Scientist: The target is a DUF2442 domain-containing protein from the Terrabacteria group, possibly just one domain of it. Its sequence is: MLQPKLVRVEAIFPLTLRLYYETGEVKLFGVTPYATGSWFGELKDEAYFKSVRLLPGGVGSEWNNGQDISPHELYERSVPA

The binder is an antibody Fv, with heavy (HC) and light (LC) chains each numbered sequentially. It starts as: VH: EVQLVESGGGLVQPGGSLRLSCAASGLTVSSGGMRWVRQAPGKGLEWVSLIYYSGRTYYADSVKGRFIISRHNSKNILYLQMNSLRAEDTAVYFCARGHSMGSLDVWGQGTAVTVSA VL: DIQLTQSPSFLSASVGDRVTITCRASQGISIFLAWYQQKPGRAPKLLIYAADSLESGVPSRFSGSGSGTVFTLTISSLQPEDFATYYCQQGDDPRITFGQGTKLEIK

Here is the predicted structure of the unmutated complex.
């Protein structure tokens, strides 16, 4: 299933992504449930969390050390802003 | 509609080289972590290599220094250059994309590599 | 490296049975465990990620559970098309590792 193209990602406090879609939709995705363990637990650091970037072509997001969340998961588990 | 297709496998003698290609459609090879995973005949899955969007690379210890993962973004192709091949490198090689918290959601059908004298 | 051990390595069951496969990690990996199905001559197919999240298009008879070091894949009512080998995979390190596999045969 295809989701709309992601055009902008913002990190906002606490551990939340604001997602802007090509459709004009703006959605909020809570990262807290995933910020655990050895690798994704690094996301708990808010300064590090701000390193998130939009992947080319709007196909998701990635943090500096490679943590990623799929475009499907971002769209399906986010709520309208 | 999303597809990964591997090619370049074949029969090679020990010490030889091969370059595997993974052509992507419906996704961009630069759009997330791309990986090579191999499976020896009758055996389980073994991760081989990873390239992130940033271009940073990782290798399994068994292939480090011999294999080179790379990509050509405008051609939308992922590569695995395999040098100094050994019999234990005999396997089907899959390329795969990972967007889901360390999981691999898209896989190619694989290309077979046989290393024997 | 994080070692994953699956049990059982081989399982035979009848259509309609409830089947459970266990994966044990050599160290805590939080929720970062995925399950794959692989049929002979085919690529692996992702079933479950993040321990219990069902991948899109996967039948609801598949479910996952666990955290830390012990995880399970359950098929609630086995179907003929579920004959395959199943692998667990940890994603708590960029250098991912797989379990040795569980071969499921249908009686």
């Amino acid at each position: 299933m295809l989701q709309p193209k992601l055009v902008r990602v913002e990190a906002i406090f606490p551990l939340t992504l604001r997602l802007y879609y090509e459709t004009g939709e703006v959605k909020l995705f809570g990262v807290t449930p995933y910020a655990t363990g050895s690798w994704f637990g690094e996301l708990k650091d808010e300064a590090y969390f701000k390193s998130v970037r939009l992947l080319p072509g709007g196909v998701g997001s990635e943090w500096n050390n490679g943590q990623d969340i799929s475009p499907h998961e971002l769209y399906e588990r986010s709520v309208p802003a | 509609e999303v597809q990964l297709v591997e090619s370049g496998g074949g029969l090679v003698q020990p010490g030889g080289s091969l370059r595997l290609s993974c052509a992507a459609s419906g996704l961009t090879v630069s759009s997330g972590g791309m990986r090579w995973v191999r499976q020896a005949p009758g055996k389980g899955l073994e991760w081989v290599s990873l390239i992130y969007y940033s271009g940073r690379t990782y290798y399994a210890d068994s292939v480090k220094g011999r294999f080179i993962i790379s990509r050509h973004n405008s051609k939308n192709i992922l590569y695995l250059q395999m040098n100094s091949l050994r019999a234990e490198d005999t396997a089907v090689y899959f390329c795969a994309r990972g967007h889901s918290m360390g999981s691999l959601d898209v896989w190619g059908q694989g290309t077979a590599v046989t290393v024997s004298a | 490296d994080i070692q994953l051990t699956q049990s059982p390595s081989f399982l035979s069951a009848s259509v309609g049975d409830r089947v459970t496969i266990t994966c044990r990690a050599s160290q805590g990996i939080s929720i970062f465990l995925a399950w794959y199905q692989q049929k002979p001559g085919r690529a692996p197919k992702l079933l479950i990620y993040a321990a219990d999240s069902l991948e899109s298009g996967v039948p609801s008879r598949f479910s996952g559970s666990g955290s830390g070091t012990v995880f399970t894949l359950t098929i609630s009512s086995l179907q003929p098309e579920d004959f395959a080998t199943y692998y667990c995979q940890q994603g708590d390190d960029p250098r991912i590792t797989f379990g040795q596999g569980t071969k499921l045969e249908i009686k």

Where is the site?

Colleague: It spans helical residues Y34, W39, F40, E73 and R77, strand residues including E62 and D68, and nearby loops. Binder residues carry HC or LC; the others are the target's. All structures and outcomes here are model predictions, and real binding may differ.

Scientist: In CDR-H2, HC Y52 rests against W39 and G66. What does HC Y52->V do?

Colleague: Predicted binding is improved, making this variant the incumbent. Valine keeps only G66, but HC Y53 and HC S54 gain hydrogen bonds to E62 and N64. The smaller side chain probably lets the loop settle closer.

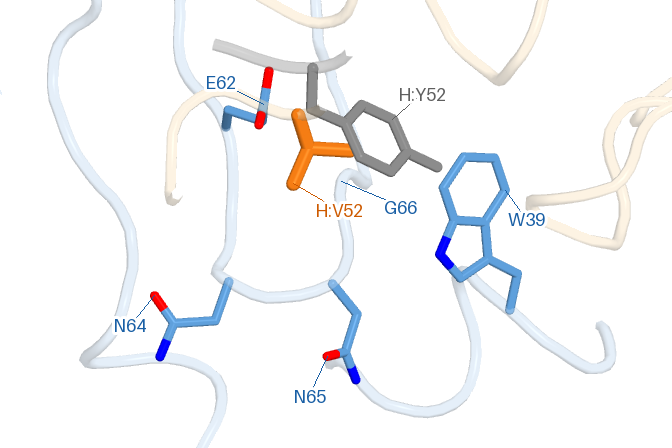
HC Y52->V near target W39, N64 and G66, with the old side chain gray, the new orange and target residues blue. The close-ups each come from a single predicted structure, whose polar contacts are dashed; the text goes by what most predictions agree on, which may be fewer bonds.

Scientist: LC D92, in CDR-L3, contacts G37 and hydrogen-bonds to S38. How about LC D92->V?

Colleague: It underperforms in silico. Valine only grazes T36, W39 and F40, and its side chain cannot hydrogen-bond, which likely explains the loss.

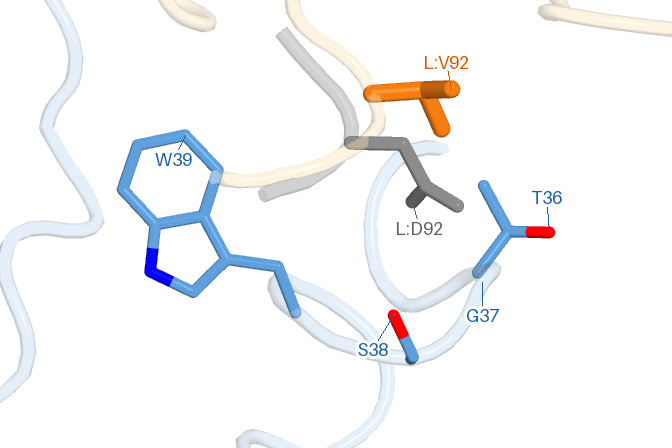
LC D92->V beside target G37 and S38.

Scientist: And HC V52->G, removing the side chain that meets G66?

Colleague: Predicted affinity is much lower, and the complex cannot be placed reliably. Glycine may leave a gap and loosen the loop.

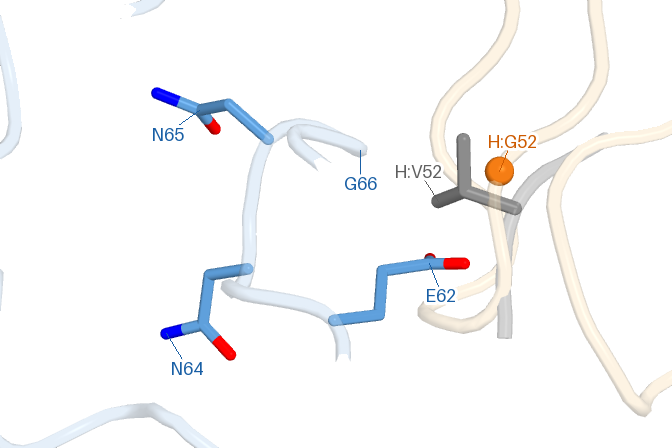
HC V52->G near target N65 and G66.

Scientist: HC R35, in CDR-H1, only brushes W39. What happens with HC R35->G?

Colleague: The modelled interface deteriorates sharply. Glycine makes no stable target contact, and hydrogen bonds from HC Y53 to E62 and LC S30 to T36 disappear. Arginine may support the surrounding loops.

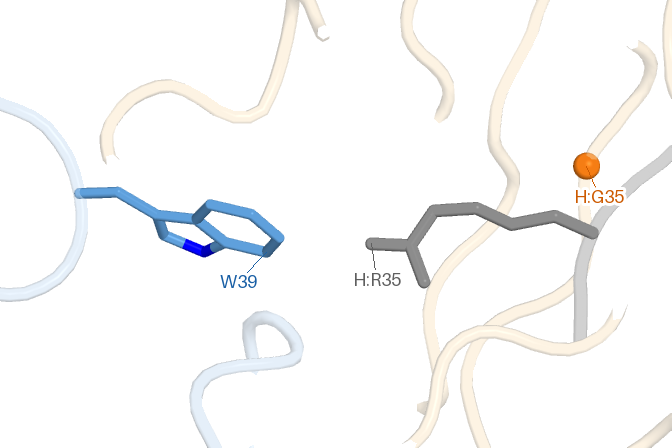
HC R35->G near target W39.

Scientist: LC G91, in CDR-L3, also just skims W39. What about LC G91->P?

Colleague: Predicted binding is greatly reduced, with no dependable arrangement of the complex. Proline may forbid a backbone shape this loop needs.

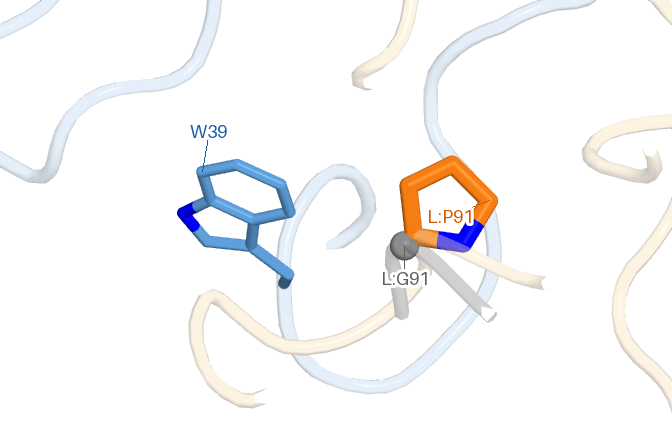
LC G91->P near target W39.

Scientist: Does HC R35->Y alter that faint contact with W39?

Colleague: Predicted binding is essentially unchanged, so arginine stays. Tyrosine touches W39 just as lightly, suggesting that bulk matters here more than positive charge.

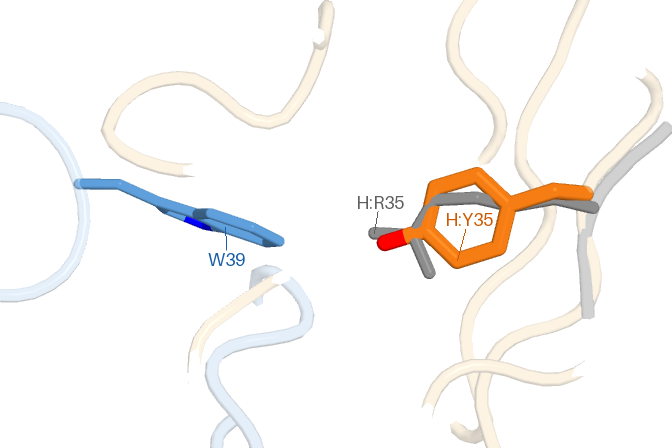
HC R35->Y near target W39.

Scientist: And HC R35->D, reversing the charge beside W39?

Colleague: This variant underperforms in silico, though less severely than glycine. Aspartate has no lasting target contact and probably fills too little space.

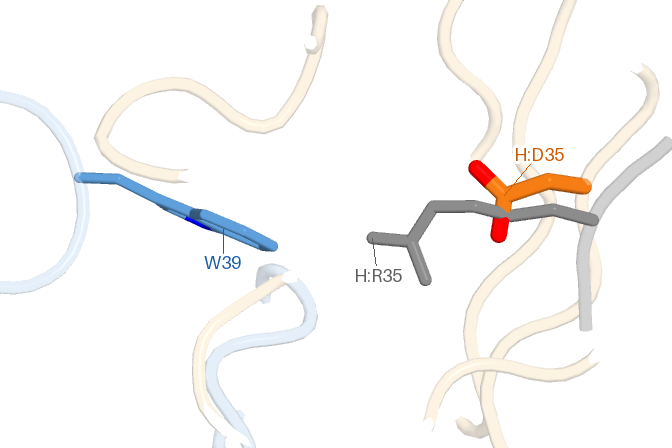
HC R35->D near target W39.

Scientist: HC V52->S puts a hydroxyl where valine meets G66. How does it fare?

Colleague: Predicted affinity is lower. Serine hydrogen-bonds to the N64 backbone, but that apparently cannot replace valine's compact nonpolar packing.

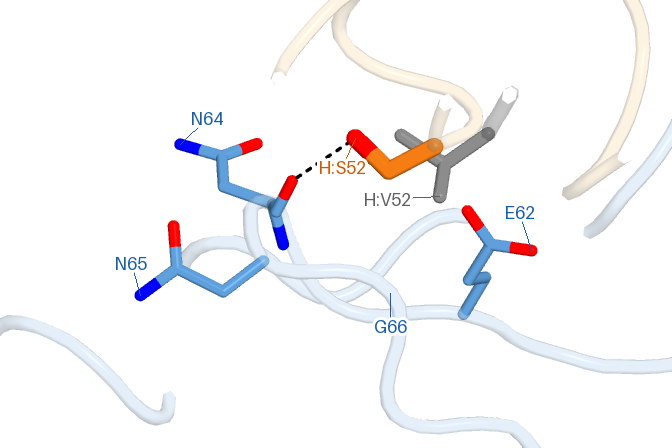
HC V52->S near target N64 and G66.

Scientist: HC M101, in CDR-H3, lies against Y34 and F40, its backbone hydrogen-bonded to D68. What does HC M101->R do?

Colleague: Predicted binding is reduced. Arginine keeps those contacts and forms a salt bridge with E73, but approaches the positive R77. Repulsion, and the cost of placing a charge among aromatic rings, may outweigh the bridge.

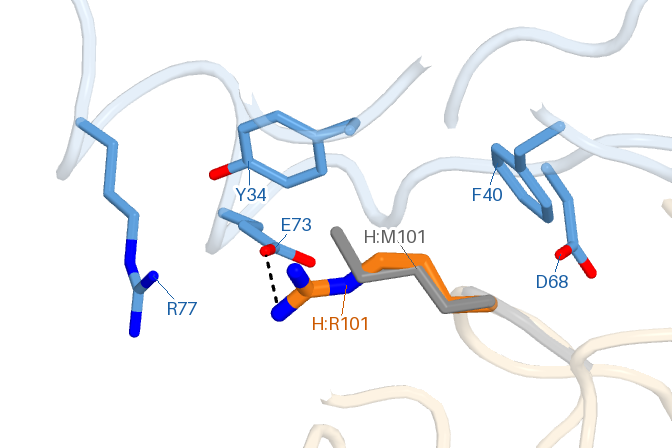
HC M101->R among target Y34, F40, E73 and R77.

Scientist: LC S53, in CDR-L2, hardly reaches R77 in the incumbent. What about LC S53->R?

Colleague: It outperforms in silico and is carried forward. Arginine lies against E73 and R77, forming a salt bridge with E73. R77 is close here too, but this position may be exposed enough to tolerate the like charge.

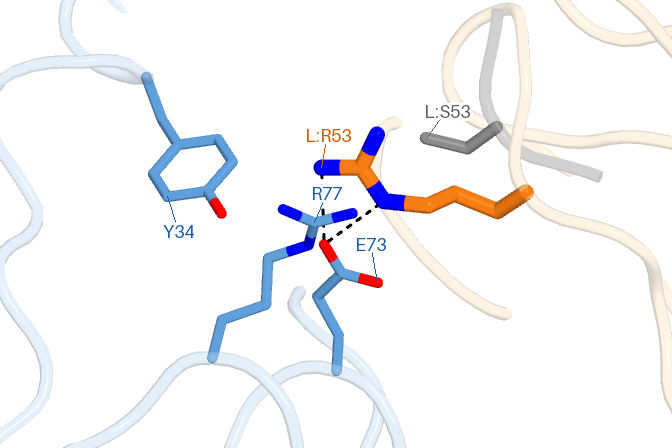
LC S53->R near target E73 and R77.

Scientist: HC Y53, in CDR-H2, covers target R53, L55 and P56, with a backbone hydrogen bond to E62. And HC Y53->L?

Colleague: Predicted affinity is about the same, and tyrosine remains. Leucine gives up P56 but keeps the rest, so the ring seems dispensable.

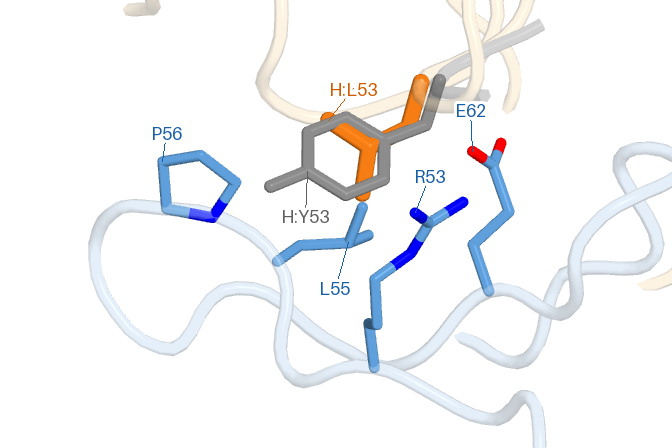
HC Y53->L against target R53, L55 and P56.

Scientist: HC M101 now touches E73 as well as Y34 and F40. What comes of HC M101->F?

Colleague: The modelled interface improves, giving a new incumbent. Phenylalanine adds I69 and preserves the D68 bonds, while LC R53 gains a hydrogen bond to Y34. A ring probably fills this largely hydrophobic pocket better.

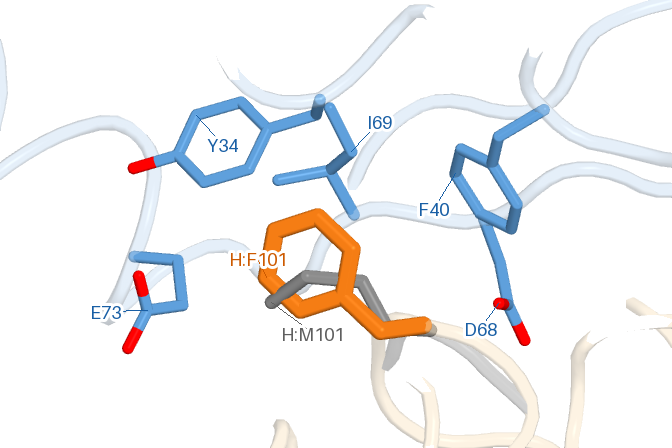
HC M101->F among target Y34, F40 and I69.

Scientist: HC F101 sits among Y34, F40, I69 and E73. What about HC F101->W?

Colleague: Predicted affinity is higher, so tryptophan is kept. It also reaches F29 and hydrogen-bonds to E73, although LC R53 loses its packing against E73. The indole seems to suit both the pocket's aromatic lining and its acidic edge.

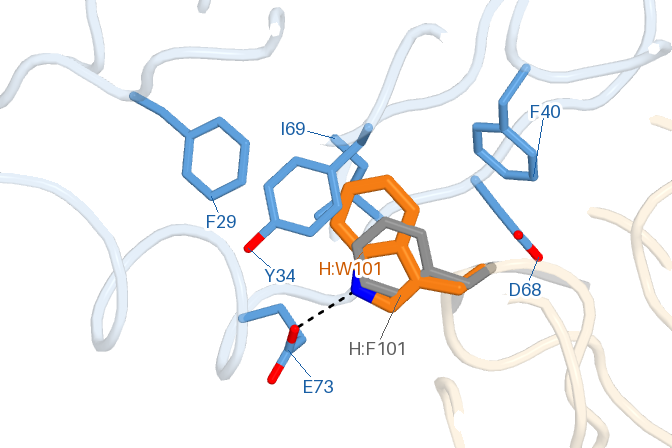
HC F101->W among target F29, Y34, F40 and E73.

Scientist: Next door, the HC G102 backbone hydrogen-bonds to D68. How does HC G102->R fare?

Colleague: It underperforms badly in silico, and the model finds no convincing docking. There may be no room for a large side chain, even with an acidic residue nearby.

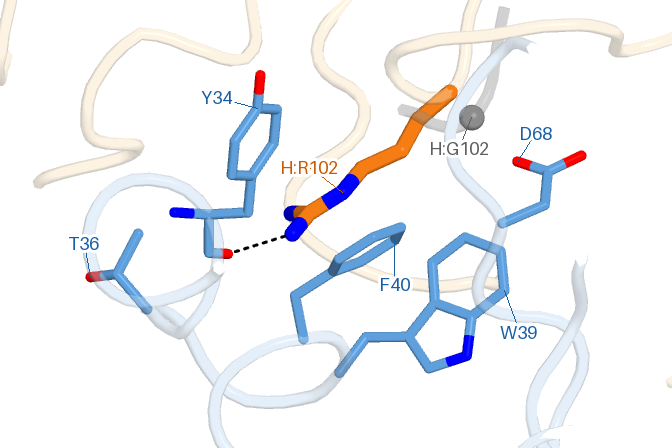
HC G102->R near target W39, F40 and D68.

Scientist: In the incumbent, LC D92 touches G37 and hydrogen-bonds with S38 and the W39 backbone. What does LC D92->Y do?

Colleague: Predicted binding is reduced. Tyrosine leans on T36 and G37 without those bonds, and HC Y53 loses L55, P56 and E62. The bulky ring may shift the whole Fv.

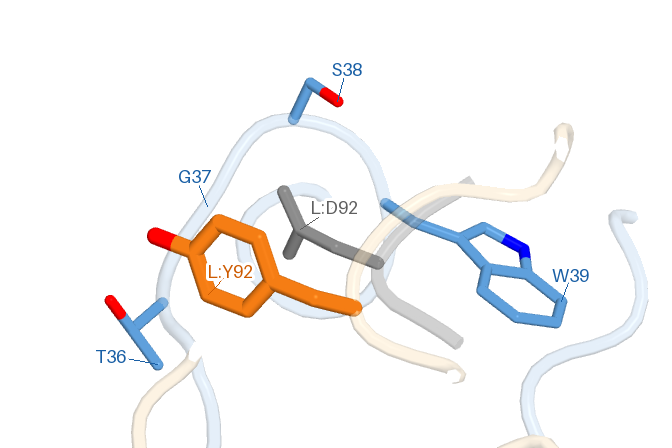
LC D92->Y beside target T36, G37 and S38.

Scientist: LC S56, in CDR-L2, makes only glancing contact with M1. And LC S56->I?

Colleague: Predicted binding is effectively unchanged, and serine stays. Isoleucine reaches target L2, but packing at this chain end seems to add little.

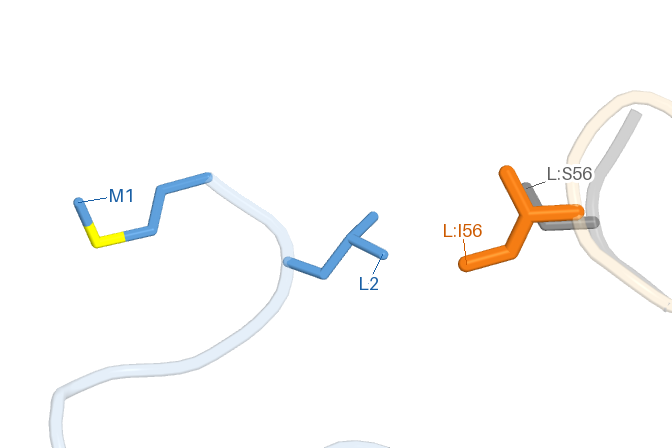
LC S56->I near target M1 and L2.

Scientist: What about LC D92->H, replacing the aspartate bonded to S38 and W39?

Colleague: The modelled interface deteriorates markedly. Histidine merely skirts T36, G37 and W39, and HC Y53 loses the same contacts as with tyrosine. Losing the hydrogen bonds probably hurts, though the contacts don't explain why histidine fares worse than valine or tyrosine.

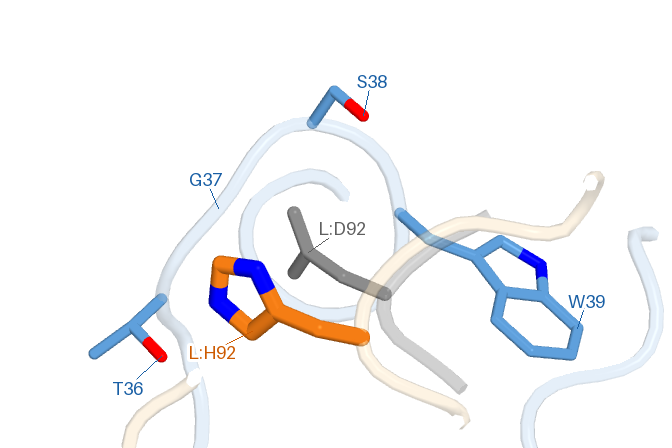
LC D92->H beside target G37, S38 and W39.

Scientist: Which design comes out best overall?

Colleague: The one carrying HC Y52->V/HC M101->W/LC S53->R. It far outperforms the start in silico, with a confidently predicted interface. Its sequence is: VH: EVQLVESGGGLVQPGGSLRLSCAASGLTVSSGGMRWVRQAPGKGLEWVSLIVYSGRTYYADSVKGRFIISRHNSKNILYLQMNSLRAEDTAVYFCARGHSWGSLDVWGQGTAVTVSA VL: DIQLTQSPSFLSASVGDRVTITCRASQGISIFLAWYQQKPGRAPKLLIYAADRLESGVPSRFSGSGSGTVFTLTISSLQPEDFATYYCQQGDDPRITFGQGTKLEIK

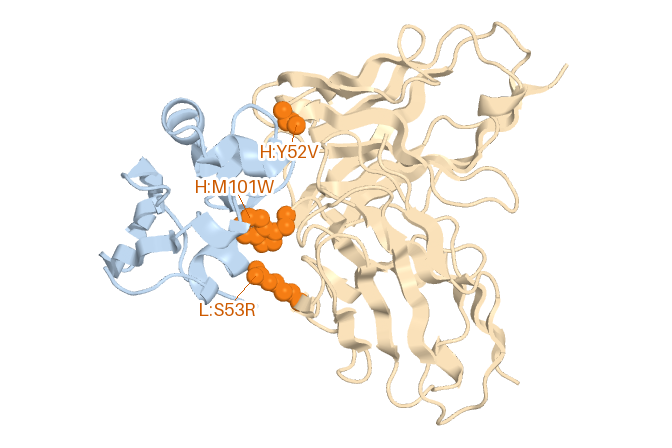
The whole final complex, target pale blue and binder pale orange, with side chains differing from the start as orange spheres.

Scientist: So what does this target want from a binder?

Colleague: The predictions favor a large aromatic at HC 101, ideally tryptophan, filling the pocket of F29, Y34, F40 and I69 while its backbone bonds to D68. They favor compact, nonpolar valine at HC 52 against G66, arginine at LC 53 pairing with E73, and aspartate at LC 92 hydrogen-bonding to the loop at S38. HC 35 appears to need bulk, from arginine or tyrosine, while HC 53 accepts tyrosine or leucine and LC 56 serine or isoleucine.

They argue against arginine at HC 101, glycine or serine at HC 52, glycine or aspartate at HC 35, and valine, tyrosine or histidine at LC 92. The glycines at HC 102 and LC 91 look best left alone, since arginine and proline, respectively, leave the complex without a reliable predicted structure.